# Recognition of PqqD by a minibinder

The binder covered a stretch of strands and connecting loops on bacterial PqqD, the peptide chaperone of pyrroloquinoline quinone biosynthesis, along with one side of a nearby helix. This surface mixed hydrophobic and charged side chains with exposed backbone. All structures and binding effects described here came from calculation rather than experiment.

Target sequence: MPDTSATWRPRLASKARLRWDNVEKRHMLVFPEAALLLNETAAEILKLCDGERTVEEIVNTLAHQFVGTDRTLMAEEVMDLLTRIRTRGLLET

Starting binder, 89 residues: QRPFSEEYLRRFARRIFRLIRDNYLSPEDLRNLRGNIRVEDFDTGNYYLIILTVEGGRLSAEVYYFDADGRMIFFRALELGDADFLRRR

Folding the sequences together gives this model.
Amino acid sequence: MPDTSATWRPRLASKARLRWDNVEKRHMLVFPEAALLLNETAAEILKLCDGERTVEEIVNTLAHQFVGTDRTLMAEEVMDLLTRIRTRGLLET
Amino acid sequence: QRPFSEEYLRRFARRIFRLIRDNYLSPEDLRNLRGNIRVEDFDTGNYYLIILTVEGGRLSAEVYYFDADGRMIFFRALELGDADFLRRR
Repeated sequence: MPDTSATWRPRLASKARLRWDNVEKRHMLVFPEAALLLNETAAEILKLCDGERTVEEIVNTLAHQFVGTDRTLMAEEVMDLLTRIRTRGLLET
Repeated sequence: QRPFSEEYLRRFARRIFRLIRDNYLSPEDLRNLRGNIRVEDFDTGNYYLIILTVEGGRLSAEVYYFDADGRMIFFRALELGDADFLRRR
């Protein structure tokens, strides 16, 4: 399939906004009629989804940011998160 | 744990209203509005369903909270004050 870690450059859908919420003390992905409260890893992944980075570059950035994290586990977590967000229609096609 | 106090729920509902207003609503919508917002915890699947109503410039909320299996944990009906209080400096 065309989506690989070396070629896919994920971008948040234009309808979605990543925001910090002072009440829950968590980031939220806000979109029409809904929002998702995110854990720290999900928020950091989505901050990098601006269409300018491949998935491989995102993984590399996060592996350097979270010292001591297994890169293979990070790559799996990034792909899982992106797949779940894409399934909800919250990434550009 | 304070997440379910009435004061907390008022603050949360007002915050959600402000986020939707600032990103998706016009000034005309602030006079009379009825809509719902789903807020899901992405890790657990637990979620709020918040029914926001602006009537005569007054904001109110009906807050439902469900676990991931769809069982209702609680419900609160809240009066949140003037809808335009969220425009203050």

The binder's first helix lay across the target's R19, V23, E24, M28 and F31. Its first strand paired with the target backbone between E33 and L37, and the following loop reached the target helix around R84. Each mutant was compared with the parent, meaning the best design up to that point.

## 1. Y24R and R38L

Changing Y to R at position 24 and R to L at position 38 was predicted to weaken binding greatly. The binder's helical Y24 had rested on target F31 and P32 and hydrogen-bonded to the backbone of K15 and V30. Arginine found no lasting partner, and the helix lost contacts with target V23 and M28. The strand kept its backbone bonds at position 38.

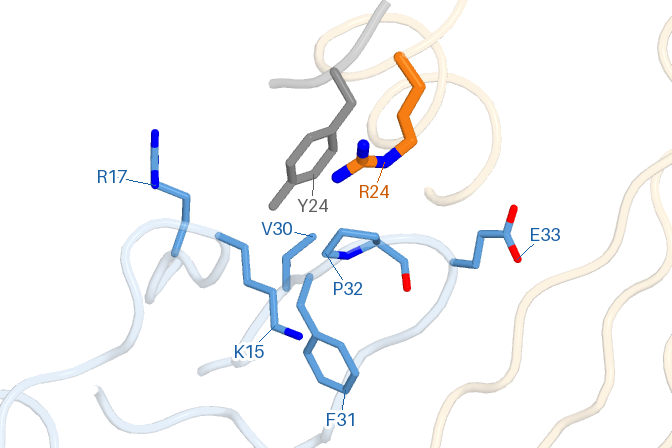
Y24R near target K15, V30, F31 and P32, with the old side chain gray, the new one orange and target residues blue. Each close-up shows one of several predicted models, with close polar atoms joined by dashes; the text counts only contacts that most of the models share.

## 2. R11K and R38M

R to K at position 11, with R to M at position 38, was computed to be unfavorable. In the helix, lysine only grazed target V23, as arginine had. In the strand, methionine preserved the backbone bonds to target E33 and A35. The contacts did not explain the loss.

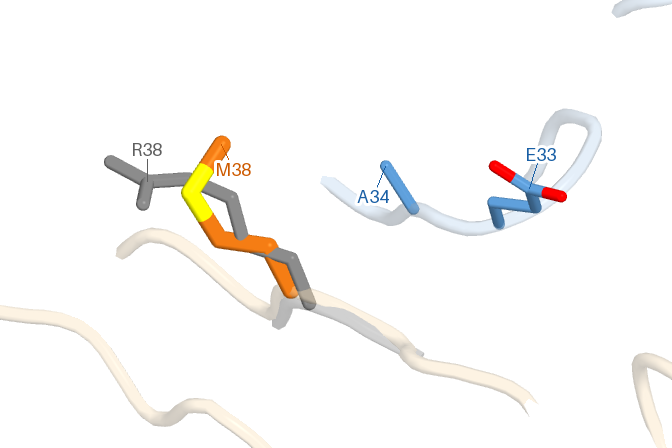
R38M beside target E33 and A34.

## 3. Y8N and F42G

A mutant with Y to N at position 8 and F to G at position 42 was predicted to bind far more weakly, and could not be placed reliably on the target. The binder's helical Y8 had touched target V23 and hydrogen-bonded to E24. Its loop residue F42 had nestled among target L36, L38, L81, R84, I85 and R88, a largely hydrophobic site that glycine probably left empty.

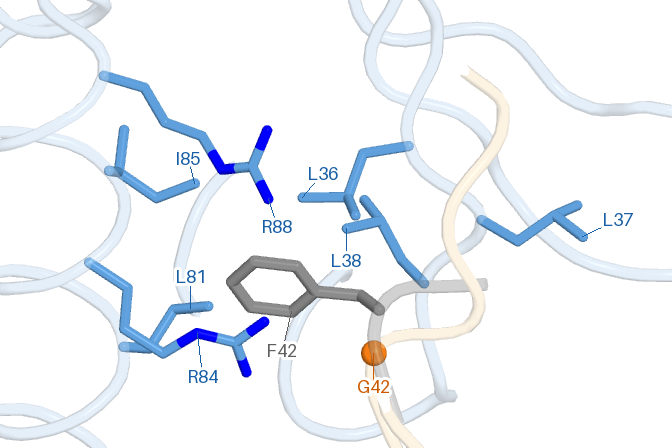
F42G among target L36, L38, L81, R84 and I85.

## 4. Y24L and F42W

Y to L at position 24 and F to W at position 42 left predicted binding about the same, and the parent was retained. Tryptophan kept most of phenylalanine's hydrophobic contacts, though not the contact with target R88 or the hydrogen bond to R84. Leucine made no persistent contact, so the interactions of binder Y24 were dispensable here, unless tryptophan compensated for them.

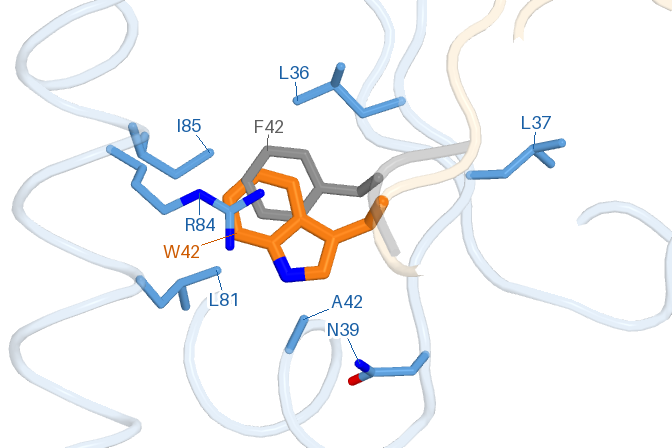
F42W with target L36, L81, R84 and I85.

## 5. Y8F and V39T

Together, Y to F at position 8 and V to T at position 39 were predicted to destabilize the complex severely, leaving its geometry uncertain. Phenylalanine lacked the hydroxyl that had bonded to target E24. Threonine put a hydroxyl where the binder's V39 had lain against target A35 and L37, and burying that polar group may have been costly.

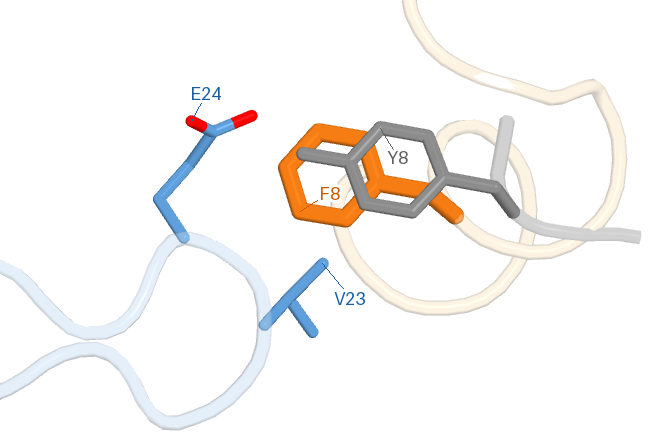
Y8F, overlaid on the parent's pose, near target V23 and E24.

## 6. Y8N and E40F

Y to N at position 8, combined with E to F at position 40, was predicted to impair binding sharply. Asparagine lost the bond to target E24 and scarcely reached V23. Phenylalanine maintained the strand pairing and the contact with target L36, but forfeited the salt bridge to R88, which binder F42 also ceased to touch. An acid plausibly suited this spot beside an arginine better.

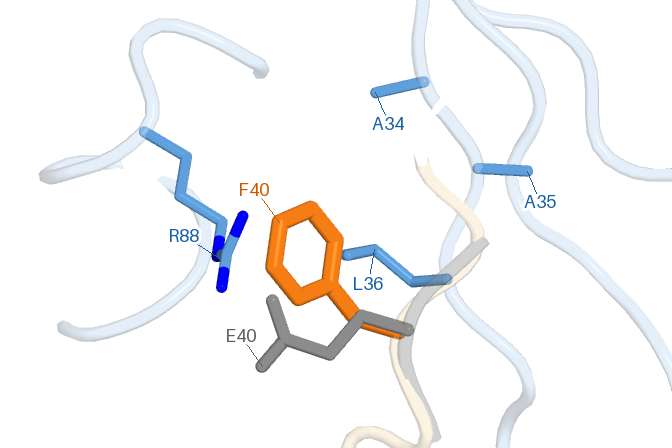
E40F near target A35, L36 and R88.

## 7. L19I and N23D

L to I at position 19 and N to D at position 23 were predicted to strengthen binding. Both lay in the binder's helix. Leucine had leaned on target R19, whereas isoleucine met the hydrophobic V30. Aspartate turned a neutral hydrogen bond with target R19 into a salt bridge. Either could have supplied the gain, and both were carried forward in the new parent.

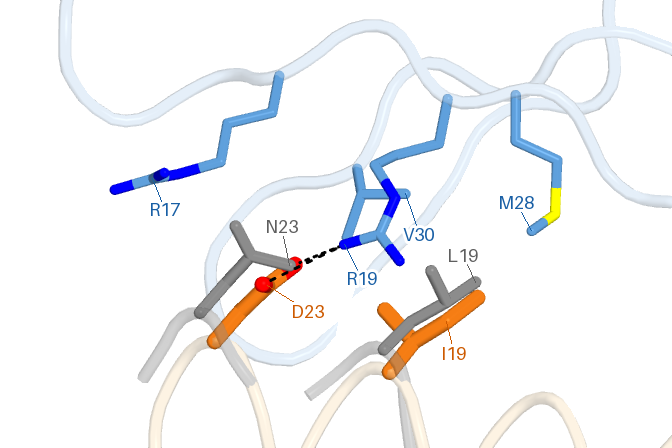
L19I and N23D with target R17, R19, M28 and V30.

## 8. F12L and Y24F

With F to L at position 12 and Y to F at position 24, the binder was predicted to bind more weakly. The smaller leucine only brushed target V23 and E24, which the helical F12 had covered, and binder Y48 lost its hydrogen bond to E24. At position 24, phenylalanine stayed against target V30, F31 and P32 but could not bond to the K15 backbone.

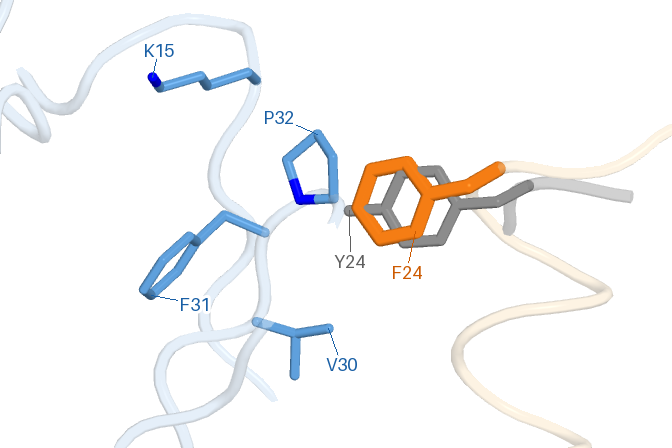
Y24F against target K15, V30, F31 and P32.

## 9. Y8N and Y24W

Predicted binding hardly moved with Y to N at position 8 and Y to W at position 24, so the parent stood. Tryptophan covered target V30, F31 and P32 without the bond to K15. Asparagine again gave up the bond to target E24. Binder F12 gained contact with target D21 as binder R15 lost its salt bridge there. This tolerance suggested that Y8N alone had not caused the losses in mutants 3 and 6.

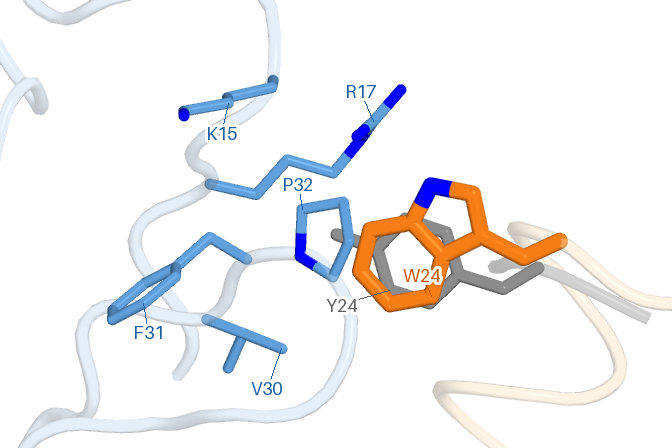
Y24W beside target K15, V30, F31 and P32.

## 10. F12Y and D41M

F to Y at position 12, with D to M at position 41, was computed to be highly unfavorable, and no dependable binding mode emerged. Tyrosine added a hydroxyl to the ring that had covered target V23 and E24. Methionine removed the strand's charge partner for target R26. Their effects could not be separated.

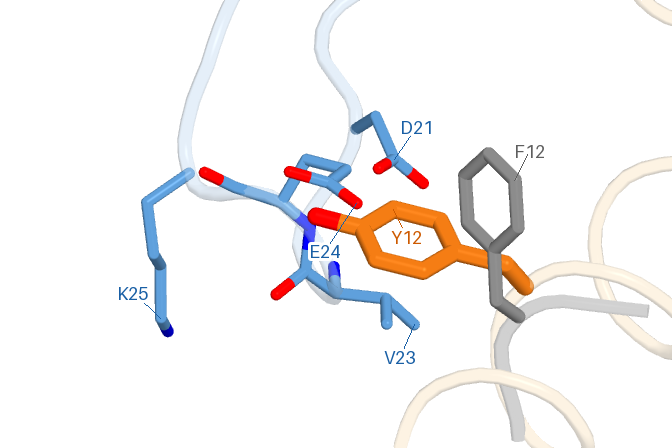
F12Y, superimposed on the parent's pose, near target D21, V23 and E24.

## 11. R38Q and D43E

R to Q at position 38 and D to E at position 43 were predicted to impair binding. Glutamine preserved the strand pairing. In the loop, glutamate still bonded to target N39 but lost aspartate's salt bridge to R26. The longer side chain may have misplaced an otherwise suitable charge.

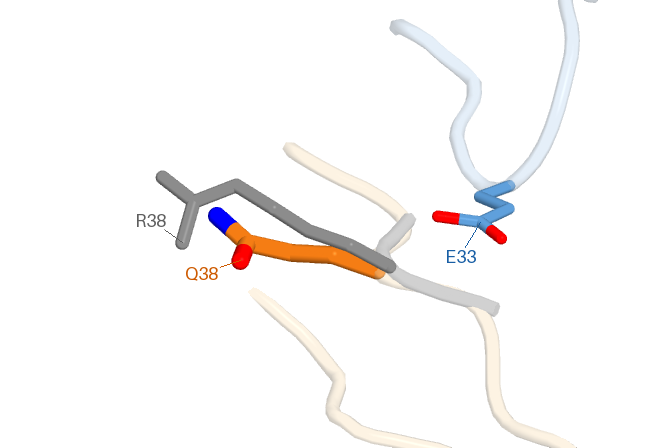
R38Q next to target E33.

## 12. Y24L and F42N

Pairing Y to L at position 24 with F to N at position 42 was predicted to weaken binding drastically, with no trustworthy placement of the binder. Y24L had been tolerated alongside tryptophan in mutant 4, albeit in the earlier parent. Suspicion therefore fell on asparagine, a small polar residue facing target L36, L38 and L81.

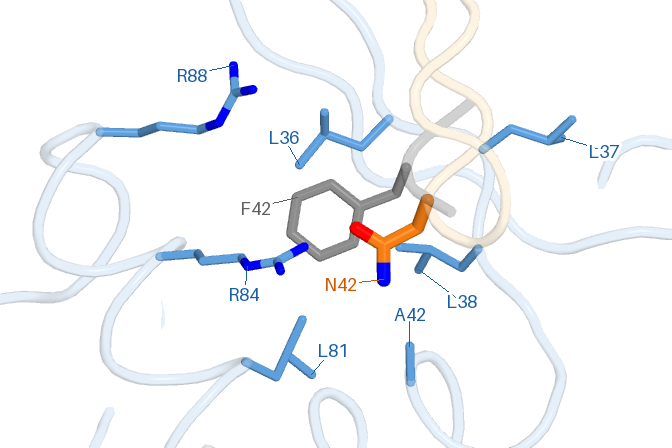
F42N among target L36, L38, L81 and R84.

## 13. Y8W and Y24I

The complex was predicted to be destabilized by Y to W at position 8 and Y to I at position 24. Tryptophan lay against target E24 without tyrosine's hydrogen bond or its contact with V23. Isoleucine did not hold on to target V30, F31 or P32, and binder I16 left target M28. The helix had apparently loosened at several points.

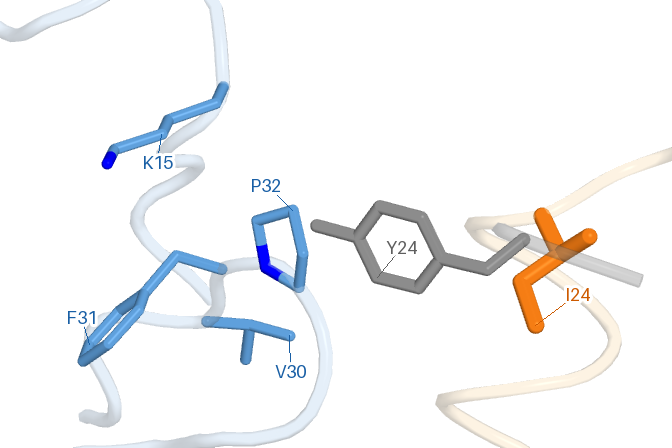
Y24I near target K15, V30, F31 and P32.

## 14. Y8R and Y24F

Y to R at position 8 and Y to F at position 24 were computed to be roughly neutral, and were not adopted. Arginine kept the contact with target V23 and formed a salt bridge to E24, while binder R15 lost its bridge to target D21. Phenylalanine again retained the ring contacts without the bond to target K15. Its tolerance here pointed toward F12L as the likelier liability in mutant 8.

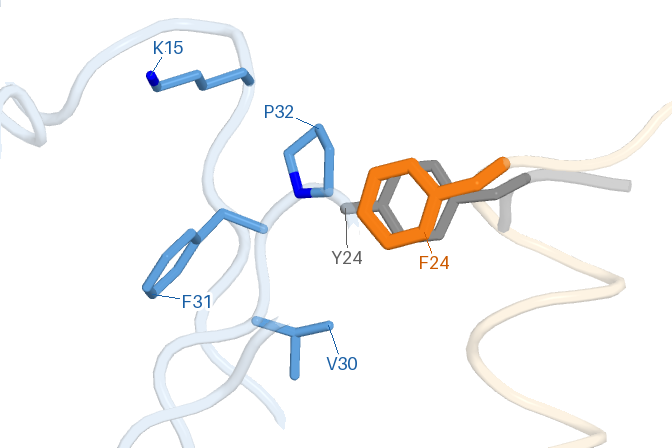
Y24F with target K15, V30, F31 and P32.

## 15. I16V and R38Y

I to V at position 16, plus R to Y at position 38, was predicted to weaken binding. Valine, one carbon smaller, no longer reached from the helix to target M28. Tyrosine kept the strand pairing and added contact with target A34. The lost hydrophobic contact or the removal of arginine may have outweighed that addition.

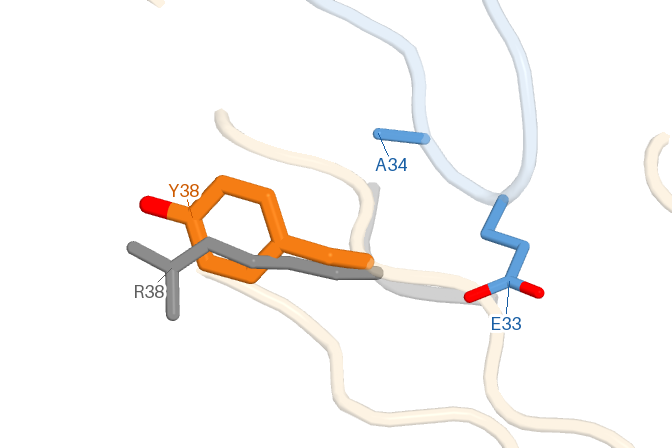
R38Y beside target E33 and A34.

## 16. I20M and F42L

The mutant with I to M at position 20 and F to L at position 42 was predicted to bind more tightly. Isoleucine had made no consistent contact, but the longer, flexible methionine reached from the helix to target V30 and A34. Leucine kept the loop's backbone bonds to target L37 and R84 and still touched R84, while shedding phenylalanine's other contacts. Methionine offered the more visible explanation, although neither change was tested alone. Both passed into the new parent.

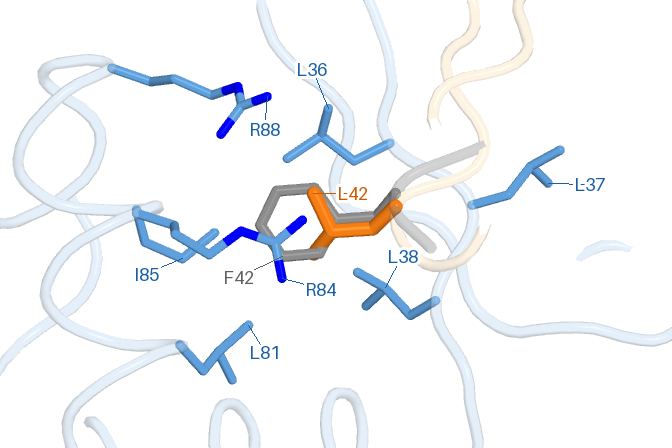
F42L among target L36, L37, L38, L81 and R84.

## 17. I37T and Y48S

I to T at position 37 and Y to S at position 48 were computed to be unfavorable. Threonine, in the first strand, touched target A34 as well as E33. Serine, in the second strand, was too short to keep tyrosine's hydrogen bond to target E24. Binder I16 and M20 also lost their hydrophobic contacts, suggesting a less well seated helix.

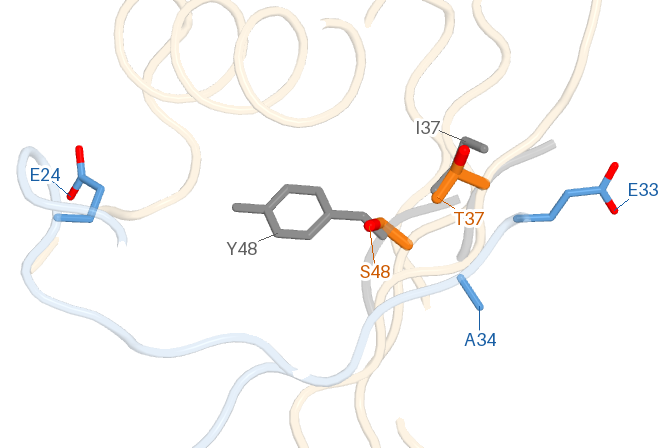
I37T and Y48S with target E24, E33 and A34.

## 18. Y8M and V39Y

Y to M at position 8, together with V to Y at position 39, was predicted to impair binding heavily. Methionine held neither target V23 nor E24. The bulky tyrosine kept target A35 but exchanged L37 for M28, and binder R11 and F12 came away from the target. A large ring at position 39 may have pushed the helix aside.

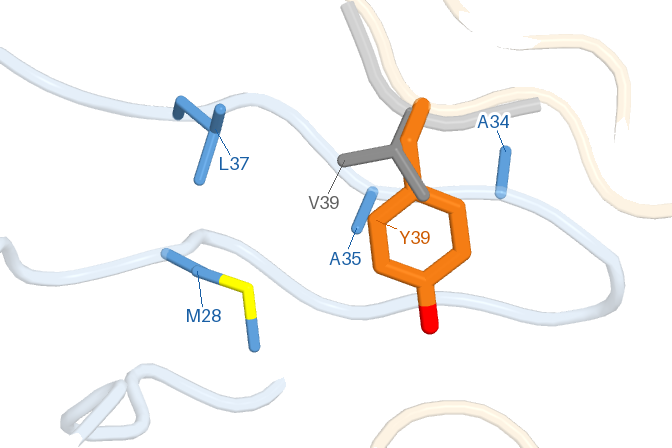
V39Y near target M28, A35 and L37.

## 19. D23K and Y48F

D to K at position 23 and Y to F at position 48 were predicted to destabilize the complex strongly. The binder's aspartate had by now bridged both R17 and R19 of the target; lysine lost these bridges and lay against P32, probably repelled by the arginines. Phenylalanine could not bond to target E24, and binder R11 and F12 again lost their contacts. Mutant 17 had lost the same bond at a smaller cost, which hinted that the charge reversal mattered.

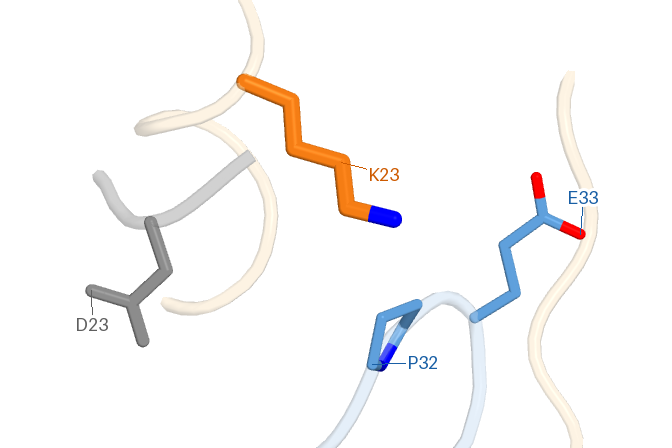
D23K near target P32 and E33, with the parent overlaid on the mutant's pose.

## The resulting design

Mutant 16 was the best overall, carrying L19I, I20M, N23D and F42L. It was predicted to bind far more tightly than the starting design, and its interface was modelled with confidence.

Final sequence: QRPFSEEYLRRFARRIFRIMRDDYLSPEDLRNLRGNIRVEDLDTGNYYLIILTVEGGRLSAEVYYFDADGRMIFFRALELGDADFLRRR

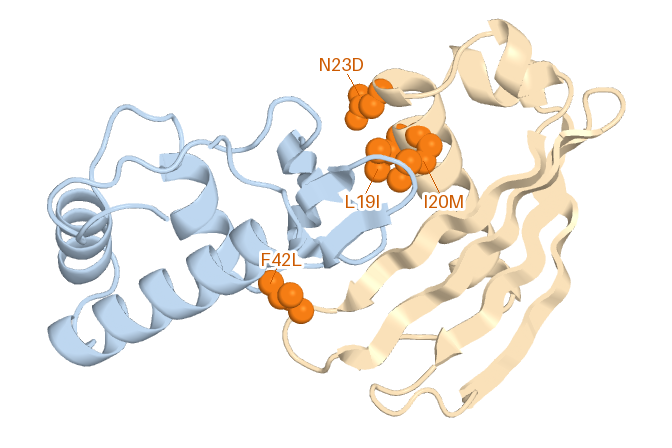
The final complex, with the target pale blue, the binder pale orange and the side chains that differ from the start as orange spheres.

## What the target asked of a binder

Because changes came in pairs, preferences at single positions remained inferences. The predictions favored a binder strand whose backbone paired with target E33, A35 and L37, with a compact hydrophobic valine at position 39. Replacing R38 preserved that pairing but never accompanied a gain. Acids suited binder positions 40, 41 and 43, facing target R88 and R26. Position 42 accepted leucine, phenylalanine or tryptophan.

Along the binder's helix, the predictions favored I16, I19 and M20 over the hydrophobic patch of target M28, V30 and A34, and aspartate at position 23 opposite target R17 and R19. Binder F12 and Y48 were best retained beside target V23 and E24. Positions 8 and 24 were more forgiving, although only aromatic side chains at 24 stayed against target F31 and P32.

The changes to avoid, according to the predictions, were a positive charge at position 23, loss or lengthening of the acids, glycine or asparagine at 42, a polar or bulky residue at 39, and smaller side chains at 12 and 16.